Client: The site I want to bind is a greasy stretch of helices and loops, rich in leucine but interrupted by charged side chains and backbone polar groups. How does a small protein cover such a surface without stranding those groups away from water?

Consultant: In general, by fitting nonpolar side chains to the greasy parts and giving any buried polar group a partner. All structures and outcomes here are computed estimates, and none has been tested by experiment.

Client: The target is a HerA barrel domain-containing protein from Chloroflexota: MLIGKIVSSNSHVEYLCQVYAAGETEPIPQPADYGFGTFVAIEESDGAELVGVIYDTTLVNPEFGSLGPRLSPQEDLRVFTPDYIVERVTLVGVVALGAMGPNGTVHQGVPAVATTIDAHVRRLAADEIRTFHRVDGGLQLAYLPMLAGMRSPLTPYLMLDVIARVMHLFPEEAPRLALLSDNLAWKARVEPVG

My starting design is a 92-residue minibinder: SNNIMGFSIKELADVIKASLTGEEREELKKLLLNAKDDPEALADFLKRVYESADEKGQDALNALSIIAFNGLGAPNSDFGEMFREFIKEFQQ

This is the structural model for those sequences.
């Protein structure tokens, strides 16, 4: 399923993706298709793909630029119409977790090559998520240190959501993943109370 | 690099030692040697000592949790080597 296209980057690993609207793709992405913690692939030109996860969603109305509230109401009545709301742009933040090569090679961590503007972003299938996490003959979450370094207030929740998604796909590893998740959950708590 | 969450393996060991009492250090030494057979006991220990550590100590304990998970799950990986190196540094 196509989600959208890369419209900018904030760093080597952090990208902004504009979600496709009606008429741009089929099927049309729904909010549940690009939720927090969704694994995605960012298409590259030579058959390699960046693997990332959605960590933020922003709704932008292009007509709300830098201008503040209007004092003269009549020209602004269209701001409250359904048509104006329907024209919103949905942007998702994507952080790169690694890459998959055309030969089935997997790398977790900071990818060697950044993506380009207009690269397509698609949701990963379950089998692709499984392949990405089998590195060096075992299940790995080697990208977790990179996520911890993001210093976003949402980072602890992202790490837990990613672990939960991987637990669902690797049921034999779920007890071990739960131990890791439980240990990392202390960082996500606002106030630990005994 | 060889750093994990801003720590070298030696620094990680030193920070964790500084965050523990002498009795807790001896307990962790034993838990690390048995981690393959009893990862739950190691995880329970790390959870138990987390709240008493300062922010740097808490970051170090999280880094150790990640190294142990990846290293035990894939012993031949770079994280497997990091976990074995950590155990050596911590036993010192």
């Amino acid at each position: 399923m196509l989600i959208g296209k890369i419209v900018s980057s904030n760093s080597h690993v952090e990208y902004l993706c504009q979600v496709y609207a009606a008429g741009e793709t089929e099927p049309i992405p729904q909010p549940a298709d690009y939720g927090f913690g969704t694994f995605v692939a960012i298409e590259e030109s030579d058959g390699a793909e960046l693997v990332g996860v959605i960590y933020d969603t922003t709704l932008v109305n292009p007509e709300f630029g830098s201008l503040g509230p209007r004092l003269s109401p009549q020209e602004d009545l269209r701001v409250f119409t359904p048509d104006y709301i329907v024209e919103r742009v949905t942007l998702v933040g994507v952080v790169a977790l690694g890459a998959m090569g055309p030969n089935g090679t997997v790398h977790q961590g900071v990818p060697a090559v950044a993506t380009t503007i207009d690269a397509h972003v698609r949701r990963l299938a379950a089998d692709e998520i499984r392949t990405f996490h089998r590195v060096d003959g075992g299940l790995q979450l080697a990208y977790l240190p990179m996520l911890a370094g993001m210093r976003s207030p949402l980072t602890p929740y992202l790490m837990l959501d990613v672990i939960a998604r991987v637990m669902h796909l690797f049921p034999e590893e779920a007890p071990r993943l739960a131990l890791l998740s439980d240990n990392l959950a202390w960082k996500a708590r606002v106030e630990p109370v005994g | 690099s060889n750093n994990i969450m801003g720590f070298s393996i030696k620094e990680l060991a030193d920070v964790i030692k500084a965050s523990l009492t002498g009795e807790e250090r001896e307990e962790l030494k034993k838990l690390l040697l048995n981690a393959k057979d009893d990862p739950e006991a190691l995880a329970d220990f790390l959870k138990r000592v987390y709240e008493s550590a300062d922010e740097k100590g808490q970051d170090a304990l999280n880094a150790l949790s990640i190294i142990a998970f990846n290293g035990l799950g894939a012993p031949n990986s770079d994280f497997g080597e990091m976990f074995r190196e950590f155990i050596k540094e911590f036993q010192q």

Consultant: The binder meets the target mainly through its third and fourth helices and an N-terminal loop. Below, residues numbered above 100 are the target's and the rest are the binder's. Each design is compared with the reference, the best so far, which is initially your starting sequence.

Client: What do I66M and F69T do together? In the fourth helix, Ile66 rests on the target's Leu144 and Pro145, while Phe69 lies against Leu180 and makes a backbone hydrogen bond to Arg176.

Consultant: Predicted binding is weaker, so both are dropped. Met66 adds Leu180, and Thr69 hydrogen-bonds to Arg176 and touches Leu177 and Leu180. Elsewhere, contacts with Ala148 and Leu184 disappear as others form. A small polar threonine may cover leucines less well than a ring, but the two effects can't be separated.

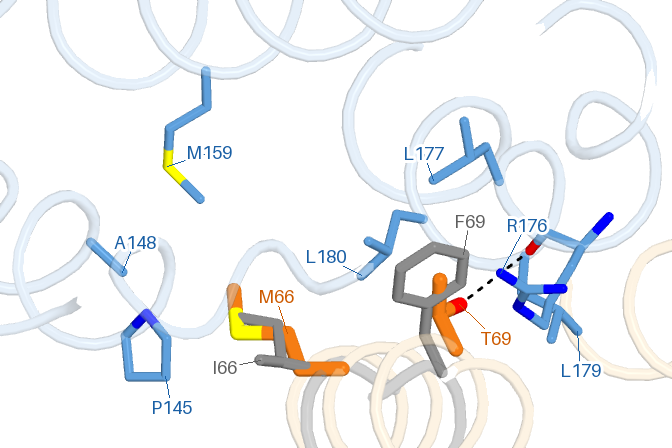
F69T and I66M near the target's Pro145, Arg176 and Leu180, with old side chains gray, new ones orange and target residues blue. These views use one predicted model apiece and draw its polar contacts as dashes; the description keeps to bonds found in a majority of the models.

Client: And Y50H with I66E? Tyr50, in the third helix, leans on the target's Trp186, and Ile66 has its place on Leu144 and Pro145.

Consultant: This design comes out far behind in the prediction, with no reliable bound arrangement to inspect. Forcing a carboxylate onto a nonpolar patch is a likely cost, though shrinking the partner of Trp186 could also matter.

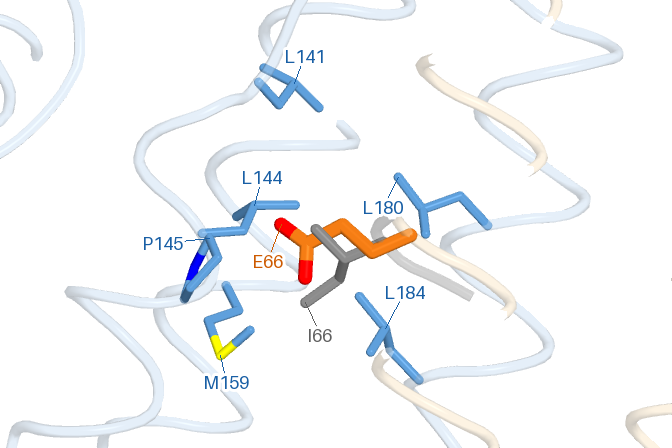
I66E with the target's Leu144, Pro145, Leu180 and Leu184.

Client: How about A13V and T21S? Ala13 is in the first helix and Thr21 in a loop, and neither makes lasting contact with the target.

Consultant: The predicted effect is positive, and this becomes the reference. The new residues also stay clear of the target, so contacts don't explain the gain. An effect on the binder's own fold is possible.

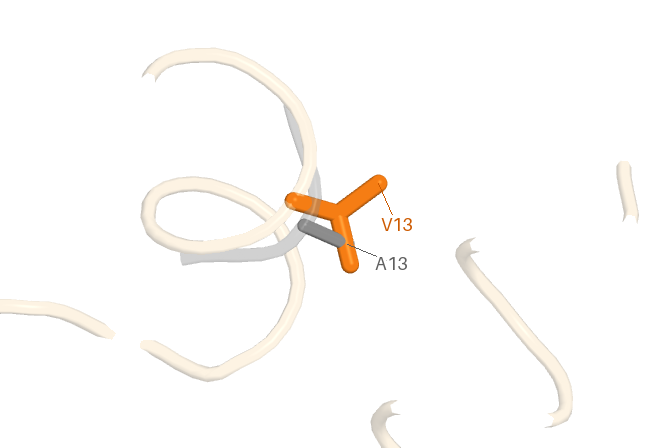
A13V, with no target residue near enough to draw.

Client: Ile4, in the N-terminal loop, sits against the target's Pro145. What happens with I4Q?

Consultant: The modelled interaction gets weaker, so Ile4 stays. Gln4 only grazes Val110, Pro145 and Met146, and neighboring Met5 loses Ala148. A nonpolar side chain probably helps hold this loop against the proline ring.

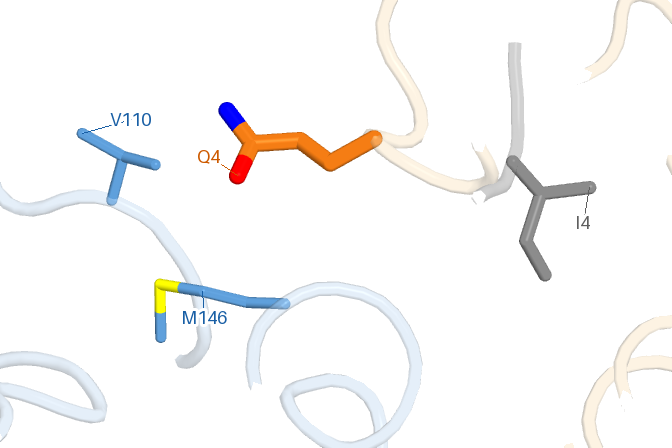
I4Q near the target's Val110 and Met146, with the old binder overlaid on the new pose.

Client: Consider E40N with F79M. Glu40, in the third helix, lies on the target's Leu179, and Phe79, in the fifth, covers Ala142 and Pro145.

Consultant: The pair is predicted to bind worse and is set aside. Met79 keeps the same partners and Asn70 gains a backbone hydrogen bond to Gln140, but Asn40 only brushes Pro175, Arg176 and Leu179. Losing glutamate's longer carbon chain could be responsible, as could trading a rigid ring for a flexible methionine.

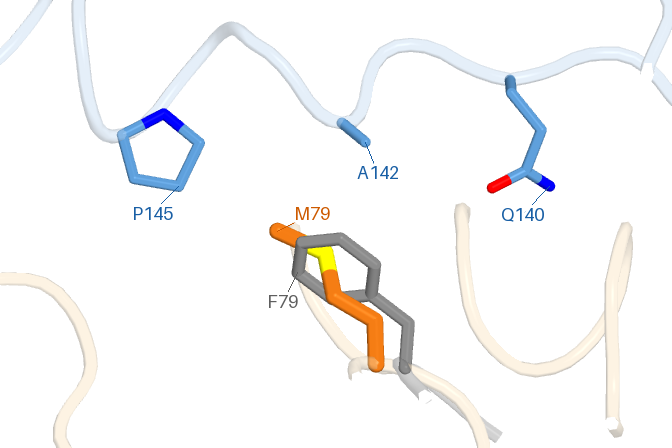
F79M beside the target's Gln140, Ala142 and Pro145.

Client: What about N70G? Asn70, in the fourth helix, touches the target's Leu141 and hydrogen-bonds to its backbone.

Consultant: That has a negative predicted effect, and Asn70 is retained. Gly70 makes no steady contact, and as the surroundings shift, Ile66 loses Pro145 and Phe69 loses its packing on Leu141 and Arg176. The asparagine seems to pin the helix to this target loop, although glycine may also loosen the helix itself.

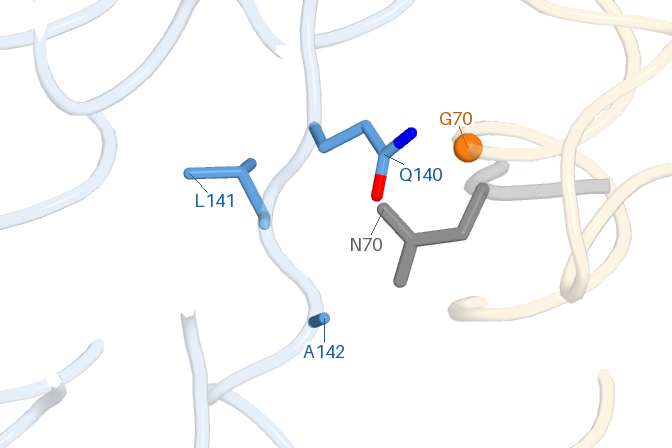
N70G next to the target's Gln140, Leu141 and Ala142.

Client: Asn62, earlier in that helix, rests on the target's Leu184. How does N62Q fare?

Consultant: It comes out ahead in the prediction and joins the reference. Gln62 has the same partner, so no new contact accounts for this. Its extra methylene may sit better on the leucine, and glutamine generally suits helices better than asparagine.

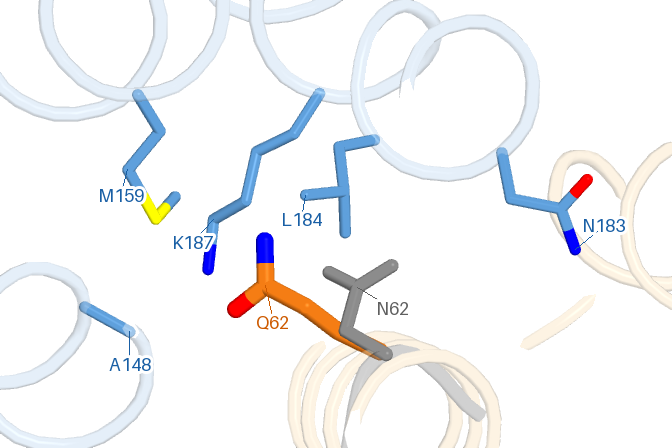
N62Q among the target's Asn183, Leu184 and Lys187.

Client: Suppose I combine I4S and S65G. Ile4 is on the target's Pro145, and Ser65, in the fourth helix, hydrogen-bonds to Asn183.

Consultant: Predicted binding is much weaker, and neither is kept. Ser4 still meets Pro145, but Gly65 hardly reaches Leu180 or Asn183. Met5 loses Ala148, and Ala43 loses its backbone hydrogen bond to Asn183. Less nonpolar surface in the loop and a more flexible helix could both contribute.

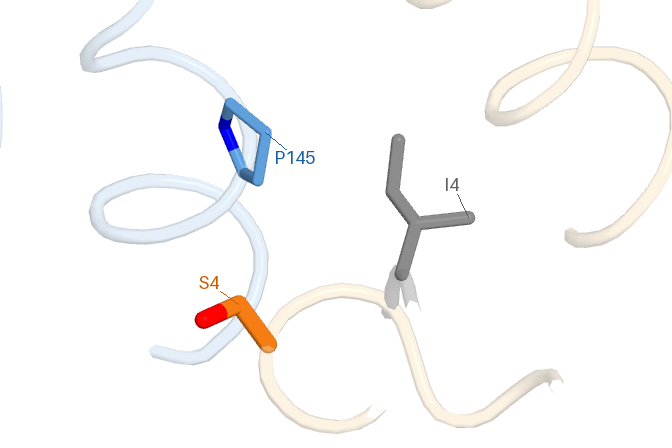
I4S at the target's Pro145, with the old binder superimposed on the new pose.

Client: What of E51H, F69L and A74E? Glu51, in the third helix, lies on the target's Trp186, and Ala74, in a loop, on Gln140. In the reference, Phe69 spans Leu141, Arg176, Leu177 and Leu180.

Consultant: The modelled interaction weakens, leaving the reference as it is. His51 gains a hydrogen bond to Trp186, but Leu69 no longer packs against Arg176 or Leu180, and Glu74 brings its negative charge near Asp136. The salt bridge from Asp59 to Lys187 also goes. Thinner packing and charge repulsion are both plausible causes.

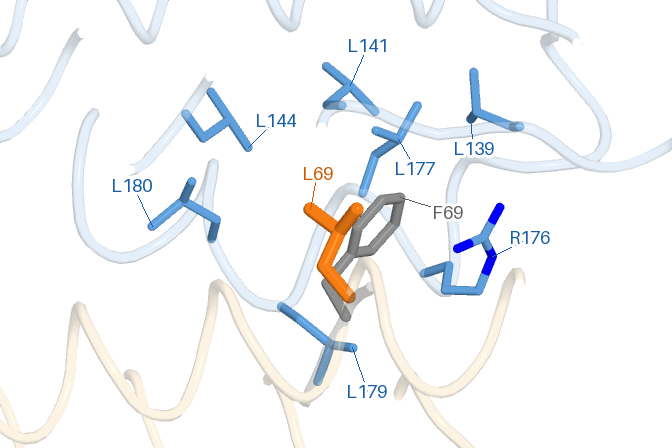
F69L amid the target's Leu141, Arg176, Leu177 and Leu180.

Client: Take D38N, S65A and I67M. Ser65 has its hydrogen bond to the target's Asn183, while Asp38, in a loop, and Ile67, in the fourth helix, have no steady target partner.

Consultant: This design is predicted to bind better, and all three enter the reference. Ala65 nestles against Asn183, Ile66 gains Leu184, and the other new residues stay off the target. The serine's hydrogen bond appears dispensable. Alanine may steady the helix while keeping a close fit, but it can't be credited alone.

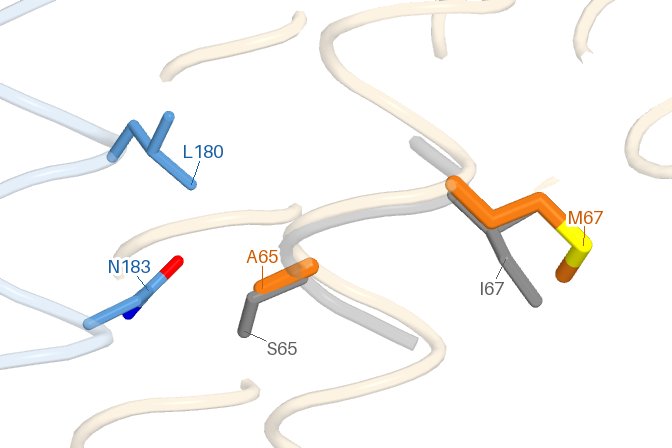
S65A and I67M, shown with the target's Leu180 and Asn183.

Client: And M5I, A65N and N70F? Met5 covers the target's Pro145 and Ala148, Ala65 sits on Asn183, and Asn70 bonds to the Leu141 backbone.

Consultant: The predicted effect is strongly negative, and no trustworthy pose emerges. Phenylalanine's side chain can't supply that hydrogen bond, and larger residues at 65 and 70 may crowd the interface. The loop substitution could add to the loss.

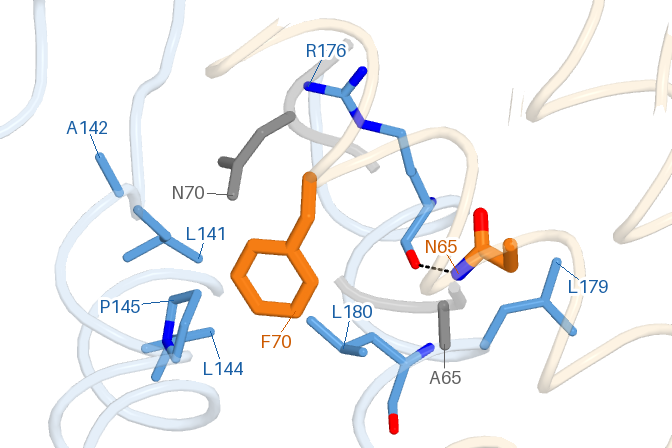
N70F and A65N near the target's Leu141, Leu144 and Leu180.

Client: Gly73, at the end of the fourth helix, skims the target's Gly138, Leu139 and Arg176. What does G73S do?

Consultant: Predicted binding is essentially unchanged, so the reference keeps glycine. Ser73 hydrogen-bonds to Arg176 and to the backbone of Leu139. These bonds may merely repay the cost of giving up bonds to water.

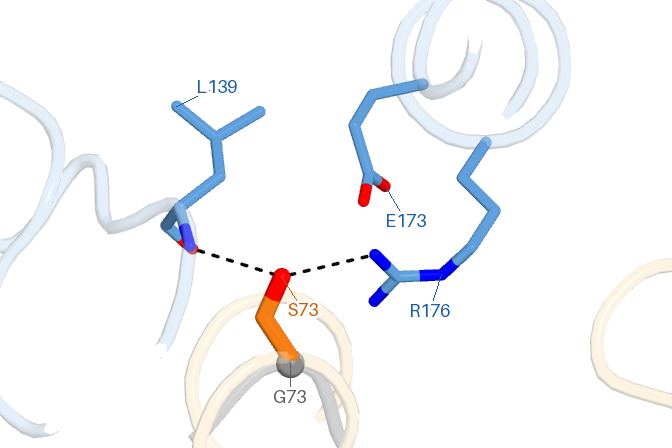
G73S with the target's Leu139, Glu173 and Arg176.

Client: How about A65S with N70W, replacing the alanine on the target's Asn183 and the asparagine on Leu141?

Consultant: That design falls far behind in the prediction and has no dependable pose. Earlier references carry Ser65 and still dock, so suspicion rests mainly on tryptophan, which is probably too bulky for the spot beside that backbone.

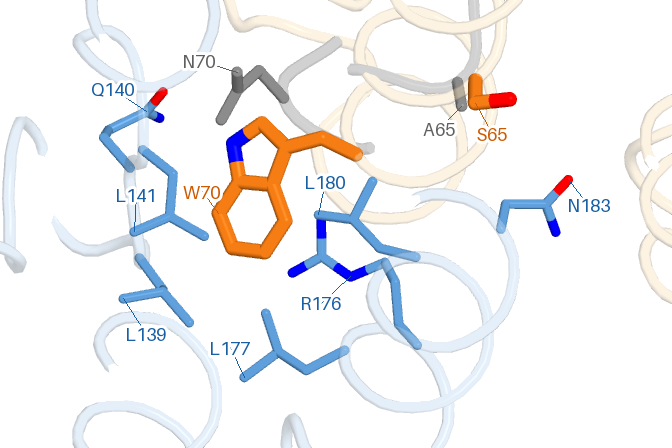
N70W and A65S beside the target's Gln140, Leu141 and Asn183.

Client: What happens with Y50M, F69Q and G73D? Tyr50 lies on the target's Trp186, Phe69 now reaches Leu139 as well as Leu141, Arg176, Leu177 and Leu180, and Gly73 is just within reach of Leu139 and Arg176.

Consultant: The modelled interaction gets much weaker, and the binder's placement becomes uncertain. Two aromatic rings go at once, and a polar amide would face a cluster of leucines. Aspartate might also be repelled by the target's Glu173, but these explanations are conjecture.

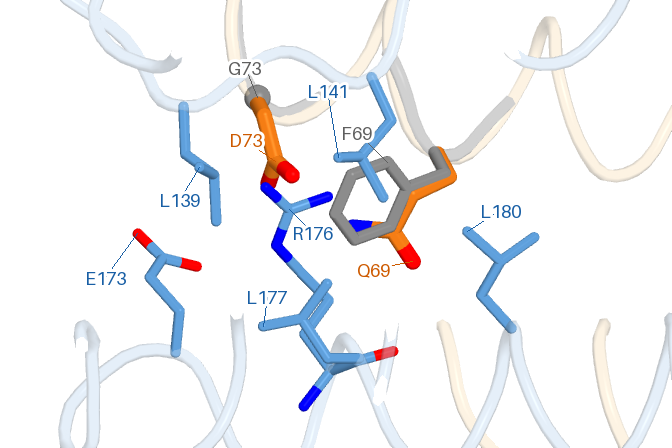
F69Q and G73D near the target's Leu139, Glu173, Arg176 and Leu180, with the variant laid onto the earlier design's pose.

Client: Consider E51K, Q62N and Q91M. Glu51 touches the target's Trp186, Gln62 now touches Leu184 and Lys187, and Gln91, in the fifth helix, has no steady contact.

Consultant: The prediction is about level, and the reference stands. Lys51 still lies on Trp186, suggesting that its carbon chain matters more than its charge. Asn62 keeps only Leu184, and Met91 stays off the target. Either glutamine's advantage at 62 is modest here or the other substitutions offset its loss.

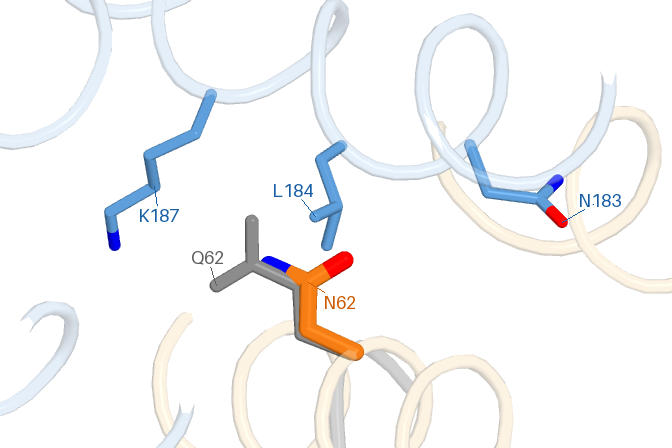
Q62N near the target's Asn183, Leu184 and Lys187.

Client: And I4L, N70D and L72F? Ile4 rests on the target's Pro145, Asn70 bonds to the Leu141 backbone, and Leu72, in the fourth helix, grazes Arg176.

Consultant: This one is predicted to bind worse and isn't carried forward. Each new residue keeps its predecessor's contacts, so those don't explain the result. One possibility is that a charged aspartate costs more to shield from water than a neutral amide.

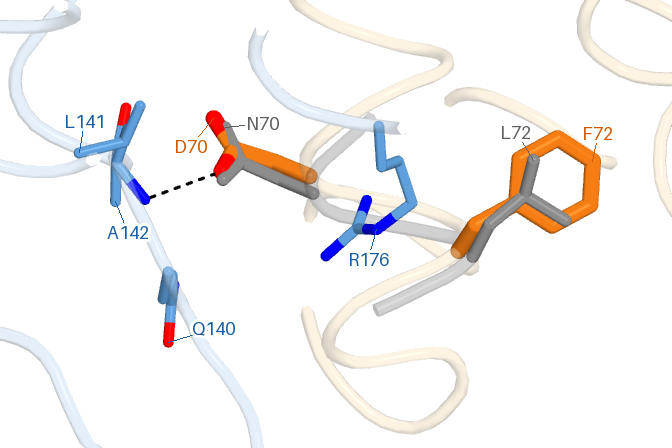
N70D and L72F with the target's Gln140, Leu141 and Arg176.

Client: What about M5I with F69W? Met5 lies across the target's Pro145 and Ala148, and Phe69 sits among the leucines around Arg176.

Consultant: Predicted binding is weaker, so both are dropped. Ile5 scarcely meets Pro145 and misses Ala148. Trp69 gains Leu179 and a hydrogen bond to Asn183, but gives up Leu139, Leu141 and Leu177. The larger ring seems to turn away from that cluster, though isoleucine's shorter reach may share the blame.

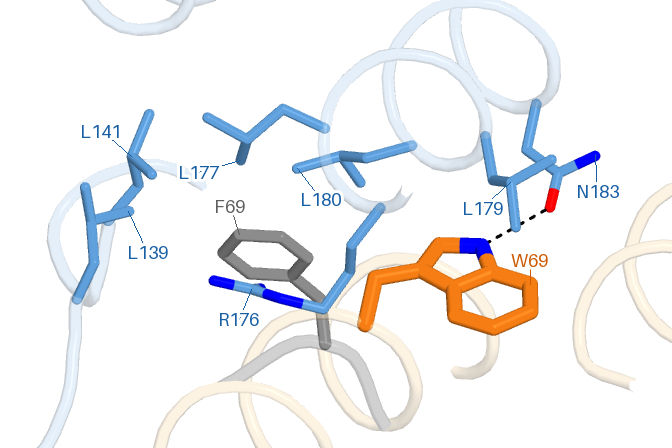
F69W among the target's Leu139, Leu141, Leu179, Leu180 and Asn183.

Client: Which design is best overall?

Consultant: The one carrying A13V, T21S, D38N, N62Q, S65A and I67M. It is predicted to bind far better than the start, with a confidently modelled interface: SNNIMGFSIKELVDVIKASLSGEEREELKKLLLNAKDNPEALADFLKRVYESADEKGQDALQALAIMAFNGLGAPNSDFGEMFREFIKEFQQ

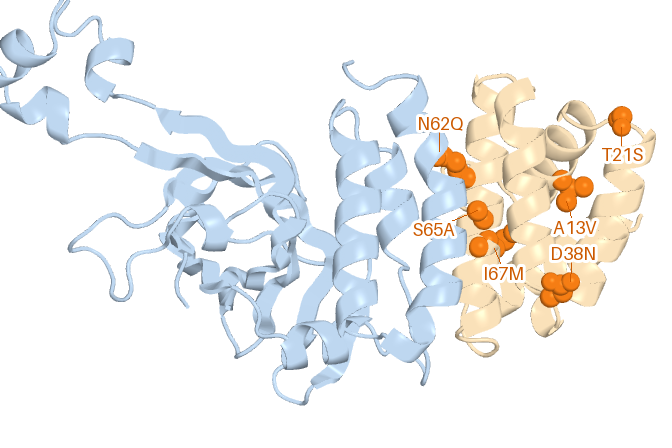
The whole final complex, with the target pale blue, the binder pale orange and side chains that differ from the start as orange spheres.

Client: So what does this target want from a binder?

Consultant: The predictions favor a closely fitted fourth helix, with Phe69 in the leucine cluster, nonpolar Ile66 on Leu144, Pro145 and Leu184, and a compact neutral amide, Asn70, bonded to the Leu141 backbone. They also favor small Ala65 against Asn183 and Gln62 along Leu184.

Around that core, the best model has Ile4, Met5 and Phe79 surrounding Pro145, Glu40 and Ala43 on Leu179, Tyr50 and a long side chain at 51 on Trp186, and Asp59 paired with Lys187.

The predictions argue against polar residues at 4, 66 or 69, resizing the ring at 69, glycine at 65 or 70, bulky aromatics at 70, and negative charge near Asp136. Only the warnings about glutamine at 4 and glycine at 70 rest on single substitutions, so the others are less certain. Overall, they favor preserving nonpolar fit over adding hydrogen bonds.